# Fitting a minibinder to the strands of CheW

The surface covered by this binder lay mostly along β-strands of the target, the chemotaxis protein CheW from Deferribacter. Valines and isoleucines sat there among acidic residues, arginines and a glutamine, with an isoleucine and a methionine supplied by a neighboring helical segment. The binder, 93 residues long, met this surface chiefly through its own strands.

Target sequence: MALKQFVVFSLLNEKYAIDIMKVDEIIRMMEITTIPKAEYFIEGIINLRGKVIPVIDLKKKFGLEPKEYDKYTRIMVVNIRDKKIGFIVDEVDEVMRIDEDDIDSTSTFTSNINDNFIIGVAKTEKGLIVIIDIEKVVSDEETAGLDIY

Starting binder: EKISKKKLLELIEKALDEMEEEEYDEIFEGISKEEVLEYLKEALEDYDDELPKDIYVLNFSYNNKKYKVSIFFKPDGIEFYFEGDGSLSYFLQ

Modelled complex:
């Protein structure tokens, strides 16, 4: 029996969640400095109280339709392999306790693509939530490439 | 609308005080409430003195274990999330 708390966030009209223990900070949008020759999913870098943090648009990483930033847009600062990475999301909704046994990990929704970052789908009182392993969203190679910035 | 760091810490203290002793120990075993509040005050040192009512994740480490206190300001109240050796959520209206 493992009850974990997950940060629930939105991309377009769909709900996603990641383990709260991976989340260092959730901040409002701030000025992003673009980087020449950066990968397509890297929006740039931010200066968070003196620390340079790369910022990724999670919708671009997932190949989803773009959306203009608004007052609900947030950057989730996450620890991945001892690096801080910011992920732009459309809104952060809540923290929800989800029993890992309630996560449907069947491979039907991942069977024909290389989207290994999806742990499964949780059926909750607020609907279906796609559970993400945030450490798998950025590969080891992509993480090493972020050190250059 | 904004809240001071001092007021935020007072609200966190109120949430901690509402916990049963067993609930508190499941999350923060070996750490007094005063110590938890002091670690959270340190986590807030780099923030502005006045904070918009938004979402905050505060972190500290004790004996190589990580602890988090998350605060979500909602229209109908404040949701607190505590993570350590166990977990608990608390709503303040």
């Amino acid at each position: 029996m493992a009850l974990k708390q997950f940060v629930v966030f939105s991309l377009l009209n769909e709900k996603y969640a990641i383990d709260i223990m991976k989340v260092d900070e959730i901040i409002r949008m701030m000025e992003i400095t673009t980087i020449p020759k950066a990968e397509y999913f890297i929006e740039g870098i931010i200066n968070l109280r003196g620390k340079v943090i790369p910022v990724i648009d999670l919708k671009k990483k997932f190949g989803l339709e773009p959306k203009e930033y608004d007052k609900y847009t947030r950057i989730m600062v996450v620890n991945i392999r001892d690096k801080k990475i910011g992920f732009i999301v459309d809104e952060v909704d809540e923290v929800m306790r989800i029993d890992e046994d309630d996560i449907d990990s069947t491979s039907t929704f991942t069977s024909n693509i290389n989207d290994n970052f999806i742990i499964g789908v949780a059926k909750t009182e607020k609907g279906l939530i796609v559970i993400i392993d945030i450490e798998k969203v950025v590969s080891d190679e992509e993480t090493a490439g972020l050190d250059i910035y | 609308e904004k809240i001071s760091k001092k007021k935020l810490l007072e609200l966190i203290e109120k949430a901690l005080d509402e916990m049963e002793e067993e609930e508190y120990d499941e999350i923060f075993e070996g750490i007094s409430k005063e110590e938890v509040l002091e670690y959270l005050k340190e986590a807030l040192e780099d923030y502005d003195d006045e904070l918009p009512k938004d979402i905050y994740v505060l972190n500290f480490s004790y004996n190589n274990k990580k602890y988090k206190v998350s605060i979500f300001f909602k229209p109908d109240g404040i949701e607190f999330y505590f993570e350590g050796d166990g977990s608990l959520s608390y709503f303040l209206q």

In the starting model, binder Ile55, Val57 and Phe72 covered a patch that included target Ile26, Val92 and Val95. Binder Asn59, Lys68 and Tyr81 made hydrogen bonds to the target backbone, and binder Asp54 formed salt bridges with target Arg28 and Arg74.

All structures and binding outcomes here were predictions, unsupported by any experiment. Each trial made one replacement in the best design so far, called the incumbent, and was judged against it.

## Trial 1: Phe72→Leu

Phe72→Leu was predicted to be severely damaging. From binder strand 4, the phenylalanine had rested against target Val92, Glu94 and Val95, whereas the leucine variant could not be placed reliably on the target. The smaller, branched side chain probably could not cover what the flat ring had covered.

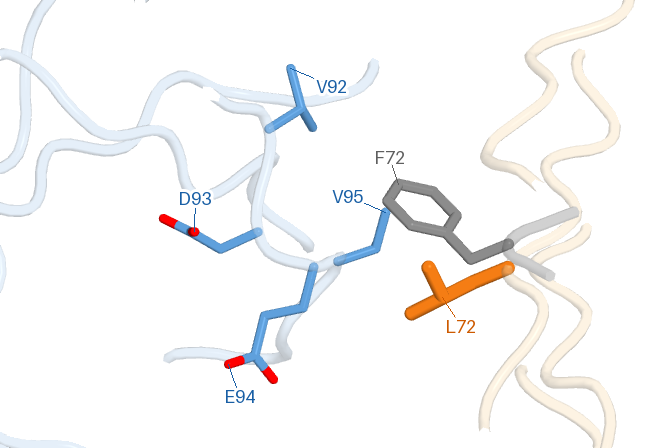
Phe72→Leu beside target Val92, Glu94 and Val95, with the old side chain in gray, the new one in orange and target residues in blue. The close-ups each come from a single predicted structure, whose polar contacts are dashed; only those that persist from model to model count as bonds in the text.

## Trial 2: Ile55→Leu

The calculation strongly disfavored Ile55→Leu. Isoleucine on binder strand 3 had contacted target Ile26 and Val92, and with leucine no dependable binding geometry emerged. Since these side chains are isomers, the result suggested that shape mattered, perhaps together with the preference of β-branched residues for strands.

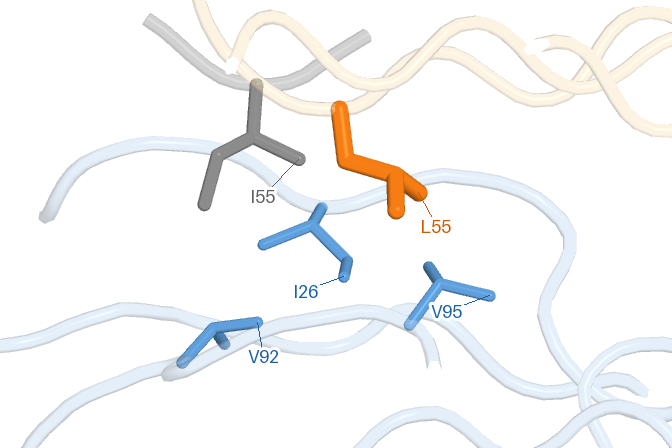
Ile55→Leu with target Ile26, Val92 and Val95.

## Trial 3: Tyr81→Trp

With Tyr81→Trp, predicted affinity decreased sharply. The tyrosine, on binder strand 5, had lain against target Val95 and hydrogen-bonded to its backbone. Tryptophan lacks the hydroxyl and may have been too bulky, although the new complex was too uncertain to show what it touched.

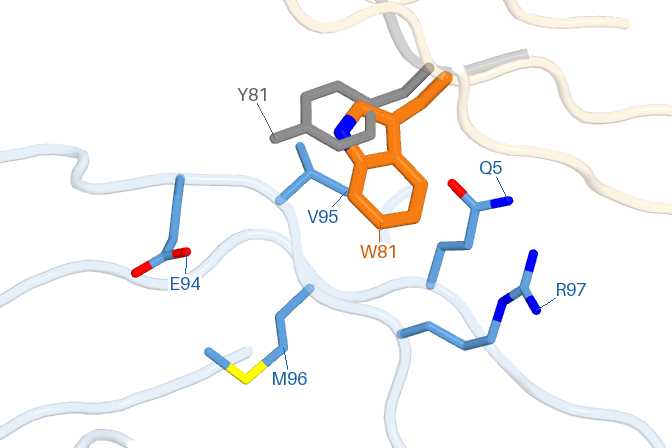
Tyr81→Trp near target Gln5, Glu94, Val95 and Arg97.

## Trial 4: Asn59→Arg

The Asn59→Arg variant was expected to be a much weaker binder. Asparagine on binder strand 3 had made a hydrogen bond to the backbone of target Asp24. Arginine might seem a natural partner for an aspartate, but it yielded no trustworthy model of the complex, possibly because its long side chain could not reproduce the close approach of the amide.

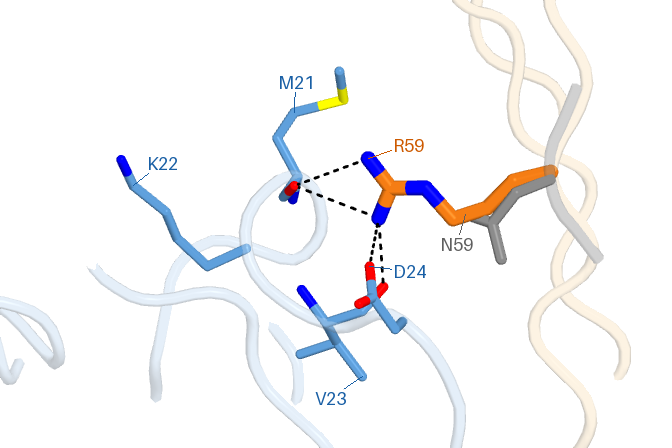
Asn59→Arg alongside target Met21 through Asp24.

## Trial 5: Tyr81→Asn

Tyr81→Asn was favored by the calculation and was carried forward in a new incumbent. Asparagine still touched target Val95 but gave up the hydrogen bond to its backbone, which binder Glu79 now supplied. Binder Ser89 also gained a hydrogen bond to target Gln5, while binder Asp46 lost contact with target Arg49. Considered with the tryptophan result, this suggested that a smaller residue at position 81 let its neighbors settle against the target.

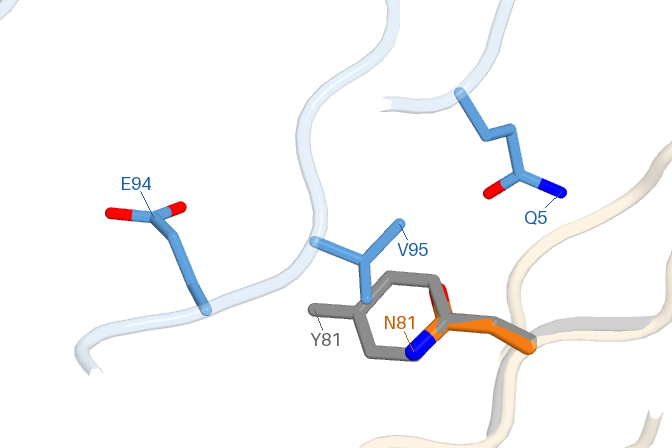
Tyr81→Asn with target Gln5, Glu94 and Val95.

## Trial 6: Glu83→Tyr

Predicted affinity decreased with Glu83→Tyr. On binder strand 5, tyrosine kept the glutamate's hydrogen bond to target Gln5 and its contacts with target Ile20 and Met21, and it also leaned on Gln5. Elsewhere, however, hydrogen bonds disappeared between binder Glu79 and target Val95, and between the backbone of binder Ser87 and target Arg97. Accommodating the ring may have disturbed the surrounding fit.

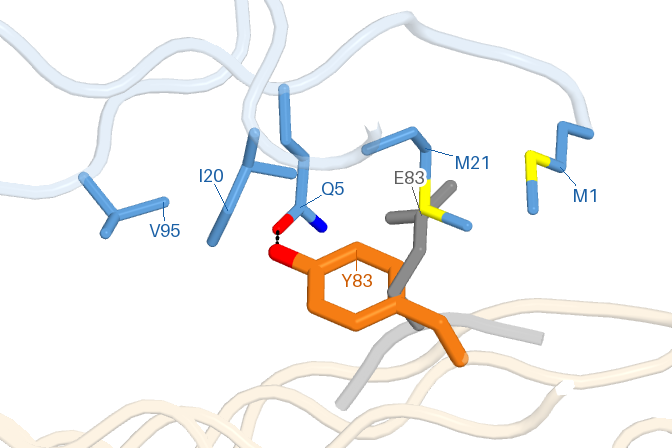
Glu83→Tyr among target Gln5, Ile20, Met21 and Val95.

## Trial 7: Lys66→Ala

Lys66→Ala was predicted to be tolerated, without an advantage that would displace the incumbent. The lysine on binder strand 4 had only grazed target Met21, and alanine did likewise. Neither the long side chain nor its charge appeared to contribute much.

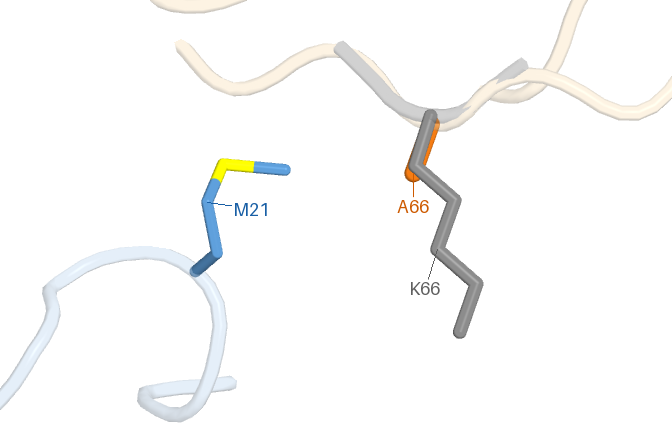
Lys66→Ala next to target Met21.

## Trial 8: Glu79→Lys

The charge reversal Glu79→Lys was heavily disfavored by the calculation. Like glutamate, lysine on binder strand 5 hydrogen-bonded to the backbone of target Val95. It also added a salt bridge with target Glu94, and binder Asp46 regained contact with target Arg49. These apparent gains did not explain the result, a reminder that a new charge pair need not improve a design.

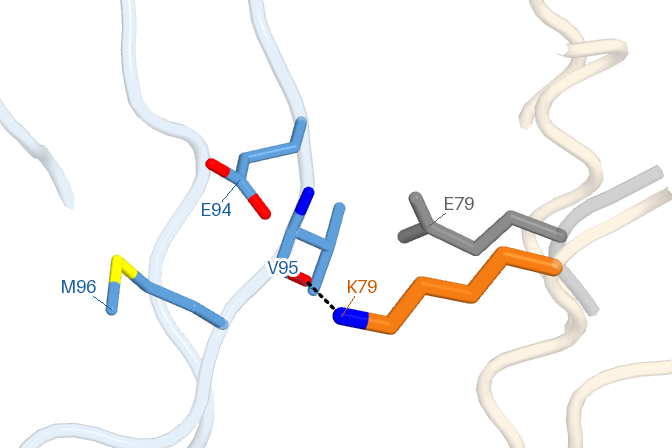
Glu79→Lys with target Glu94, Val95 and Met96.

## Trial 9: Ser70→Phe

Ser70→Phe was predicted to be advantageous, and it joined Asn81 in the incumbent. Serine on binder strand 4 had scarcely reached target Ile20 and Val95, whereas phenylalanine nestled among target Val7, Ile20, Val23, Ile26 and Val95. The likely benefit was burial of a hydrophobic hollow that the small, polar serine had left unfilled. Nearby contacts also shifted: binder Asp46 met target Arg49 and binder Val57 met target Glu25, while binder Asp54 packed less closely with target Arg28 but retained the salt bridge.

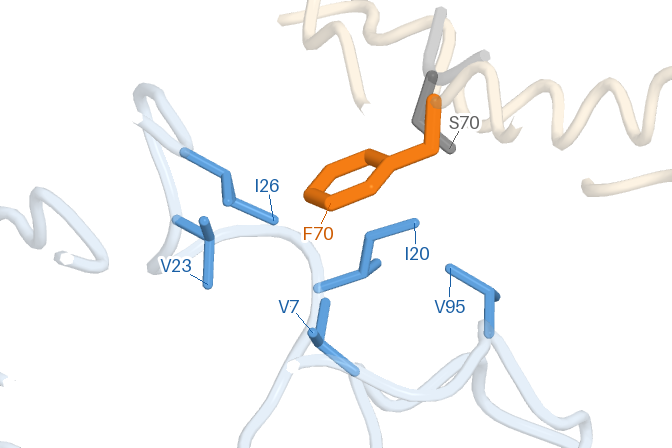
Ser70→Phe with target Val7, Ile20, Val23, Ile26 and Val95.

## Trial 10: Glu83→Tyr

Repeated with Phe70 present, Glu83→Tyr was again expected to give a weaker binder. Tyrosine contacted target Gln5, Ile20 and Met21, but this time lacked the glutamate's hydrogen bond to Gln5. Binder Ser89 and the backbone of binder Phe82 lost their hydrogen bonds to Gln5 as well, although binder Asp54 recovered its packing with target Arg28. In both backgrounds, the ring seemed to add surface contact at the expense of polar interactions elsewhere.

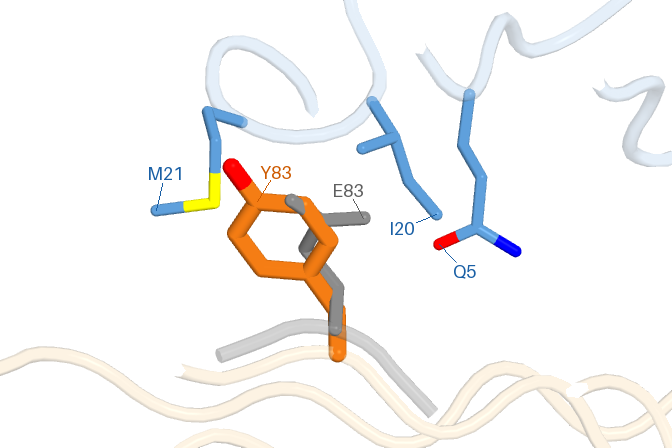
Glu83→Tyr beside target Gln5, Ile20 and Met21.

## Trial 11: Ser89→Leu

A large decrease in predicted affinity followed Ser89→Leu. Serine on binder strand 6 had hydrogen-bonded to target Gln5, which the nonpolar leucine merely brushed. Binder Ser87 also lost contact with Gln5, while binder Leu88 came against target Leu3 and Lys4. The hydroxyl may have helped hold this strand in position, and the new contacts apparently did not compensate for its removal.

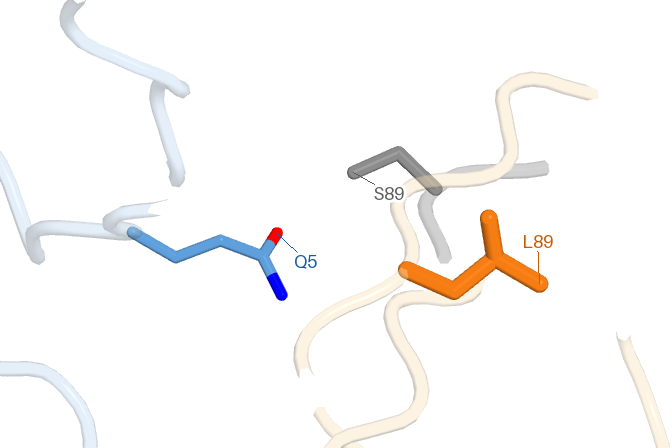
Ser89→Leu near target Gln5, with the old binder superimposed on the new pose.

## Trial 12: Ser87→Glu

The calculation disfavored Ser87→Glu. Serine, also on binder strand 6, had sat against target Gln5, but glutamate found no lasting partner on the target. The hydrogen bond from binder Ser89 to Gln5 was lost too, as was the contact of binder Asp46 with target Arg49. A longer, charged side chain probably suited the close approach to Gln5 poorly.

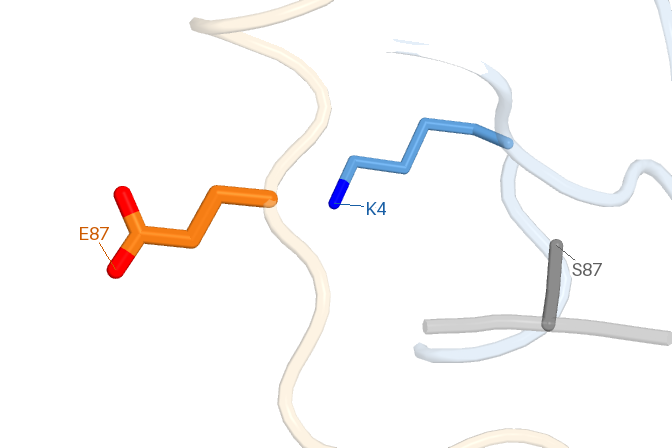
Ser87→Glu near target Lys4, with the old binder overlaid on the new pose.

## Trial 13: Lys66→Glu

Lys66→Glu left predicted affinity essentially unchanged and was not retained. In the incumbent, the lysine now lay against target Met21, while glutamate made only glancing contact. Indifference to the reversal suggested that charge mattered little at this position.

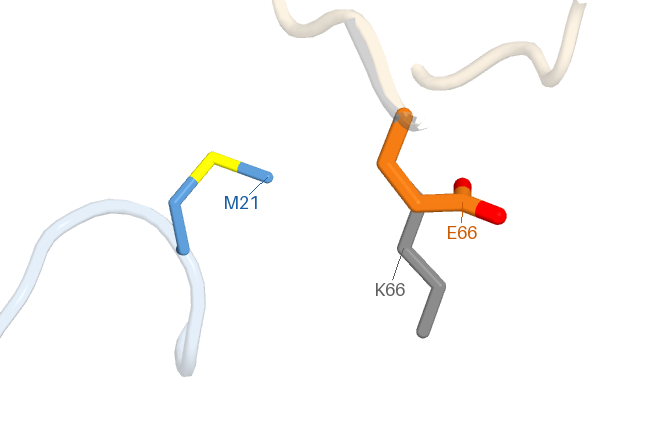
Lys66→Glu with target Met21.

## Trial 14: Lys66→Met

The calculation neither favored nor disfavored Lys66→Met, so lysine remained. Methionine preserved the contact with target Met21 and added no other. Unlike position 70, this site seemed to offer no hollow for a hydrophobic side chain to fill.

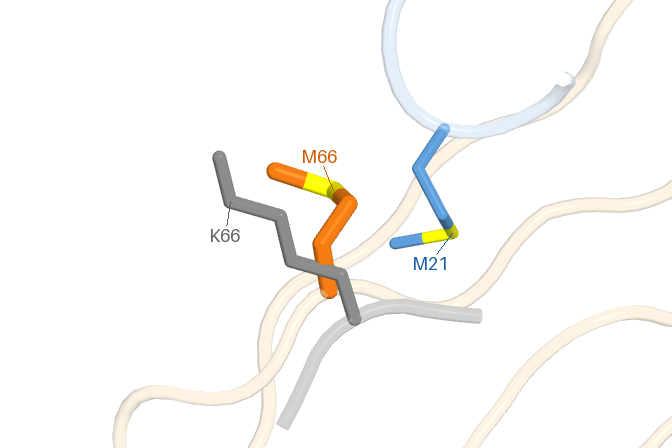
Lys66→Met beside target Met21.

## Trial 15: Asp85→Ser

The Asp85→Ser variant was expected to bind about as well as the incumbent, which was kept. Neither residue in this binder loop touched the target consistently, presumably leaving little to gain or lose by removing the charge.

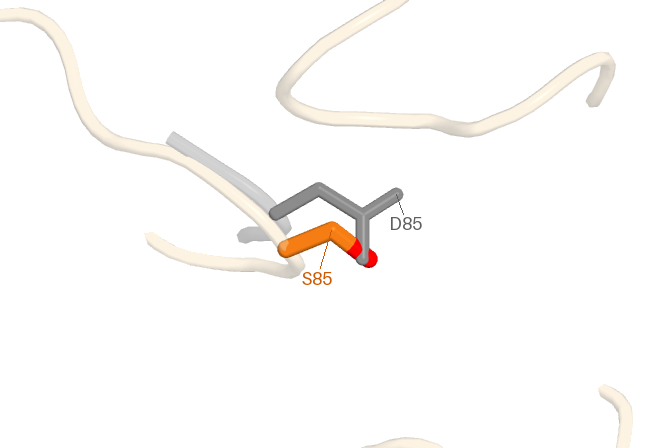
Asp85→Ser, with no target residue near enough to be drawn.

## Trial 16: Asp46→Asn

Asp46→Asn was predicted to be neutral and was not adopted. From a binder loop, both the acid and its similarly shaped amide rested against target Arg49. The contact therefore seemed to owe little to charge attraction.

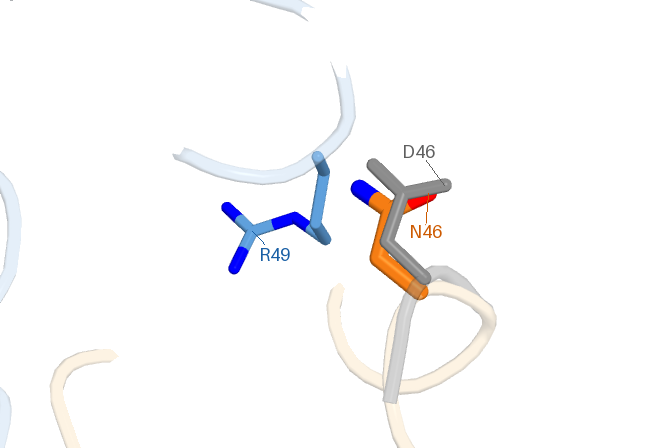
Asp46→Asn next to target Arg49.

## Ser70→Phe + Tyr81→Asn

The best design overall carried Ser70→Phe + Tyr81→Asn. Its interface was modelled with confidence, and it was expected to be a far stronger binder than the starting design.

Final binder: EKISKKKLLELIEKALDEMEEEEYDEIFEGISKEEVLEYLKEALEDYDDELPKDIYVLNFSYNNKKYKVFIFFKPDGIEFNFEGDGSLSYFLQ

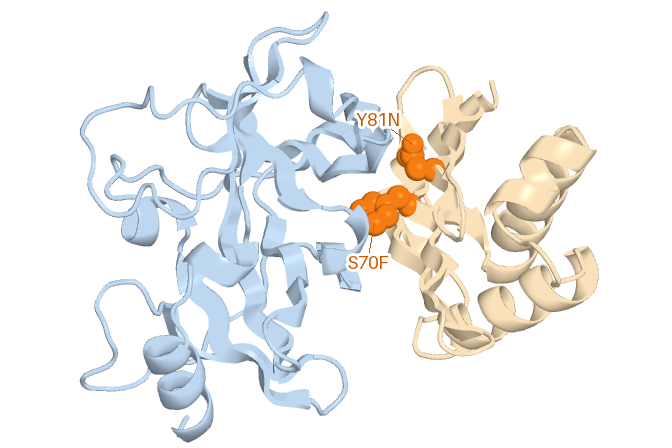
The whole final complex, with the target in pale blue, the binder in pale orange and the side chains introduced by Ser70→Phe + Tyr81→Asn as orange spheres.

## What the predictions favored against CheW

The predictions favored a closely fitted hydrophobic center. An aromatic ring at binder position 70 reached target Val7, Ile20, Val23, Ile26 and Val95, while aromatic Phe72 and β-branched Ile55 of the binder covered the adjoining surface around target Val92. Leucine was a poor substitute at both 55 and 72. At binder position 81, compact asparagine was preferred to tyrosine, and tryptophan fared worst.

Around that center, the preferred side chains were polar. Binder Asn59 and Glu79 bonded to the target backbone, and binder Glu83, Ser87 and Ser89 gathered around target Gln5. Binder Asp54, Val57 and Lys68 also made contacts in the final model, but their importance went untested. Binder positions 46, 66 and 85 accepted the replacements tried without benefit.

The changes to avoid, according to the calculation, were long basic residues at binder positions 59 and 79, even with a target acid nearby, and larger side chains at 83, 87 and 89, which cost hydrogen bonds at or near target Gln5.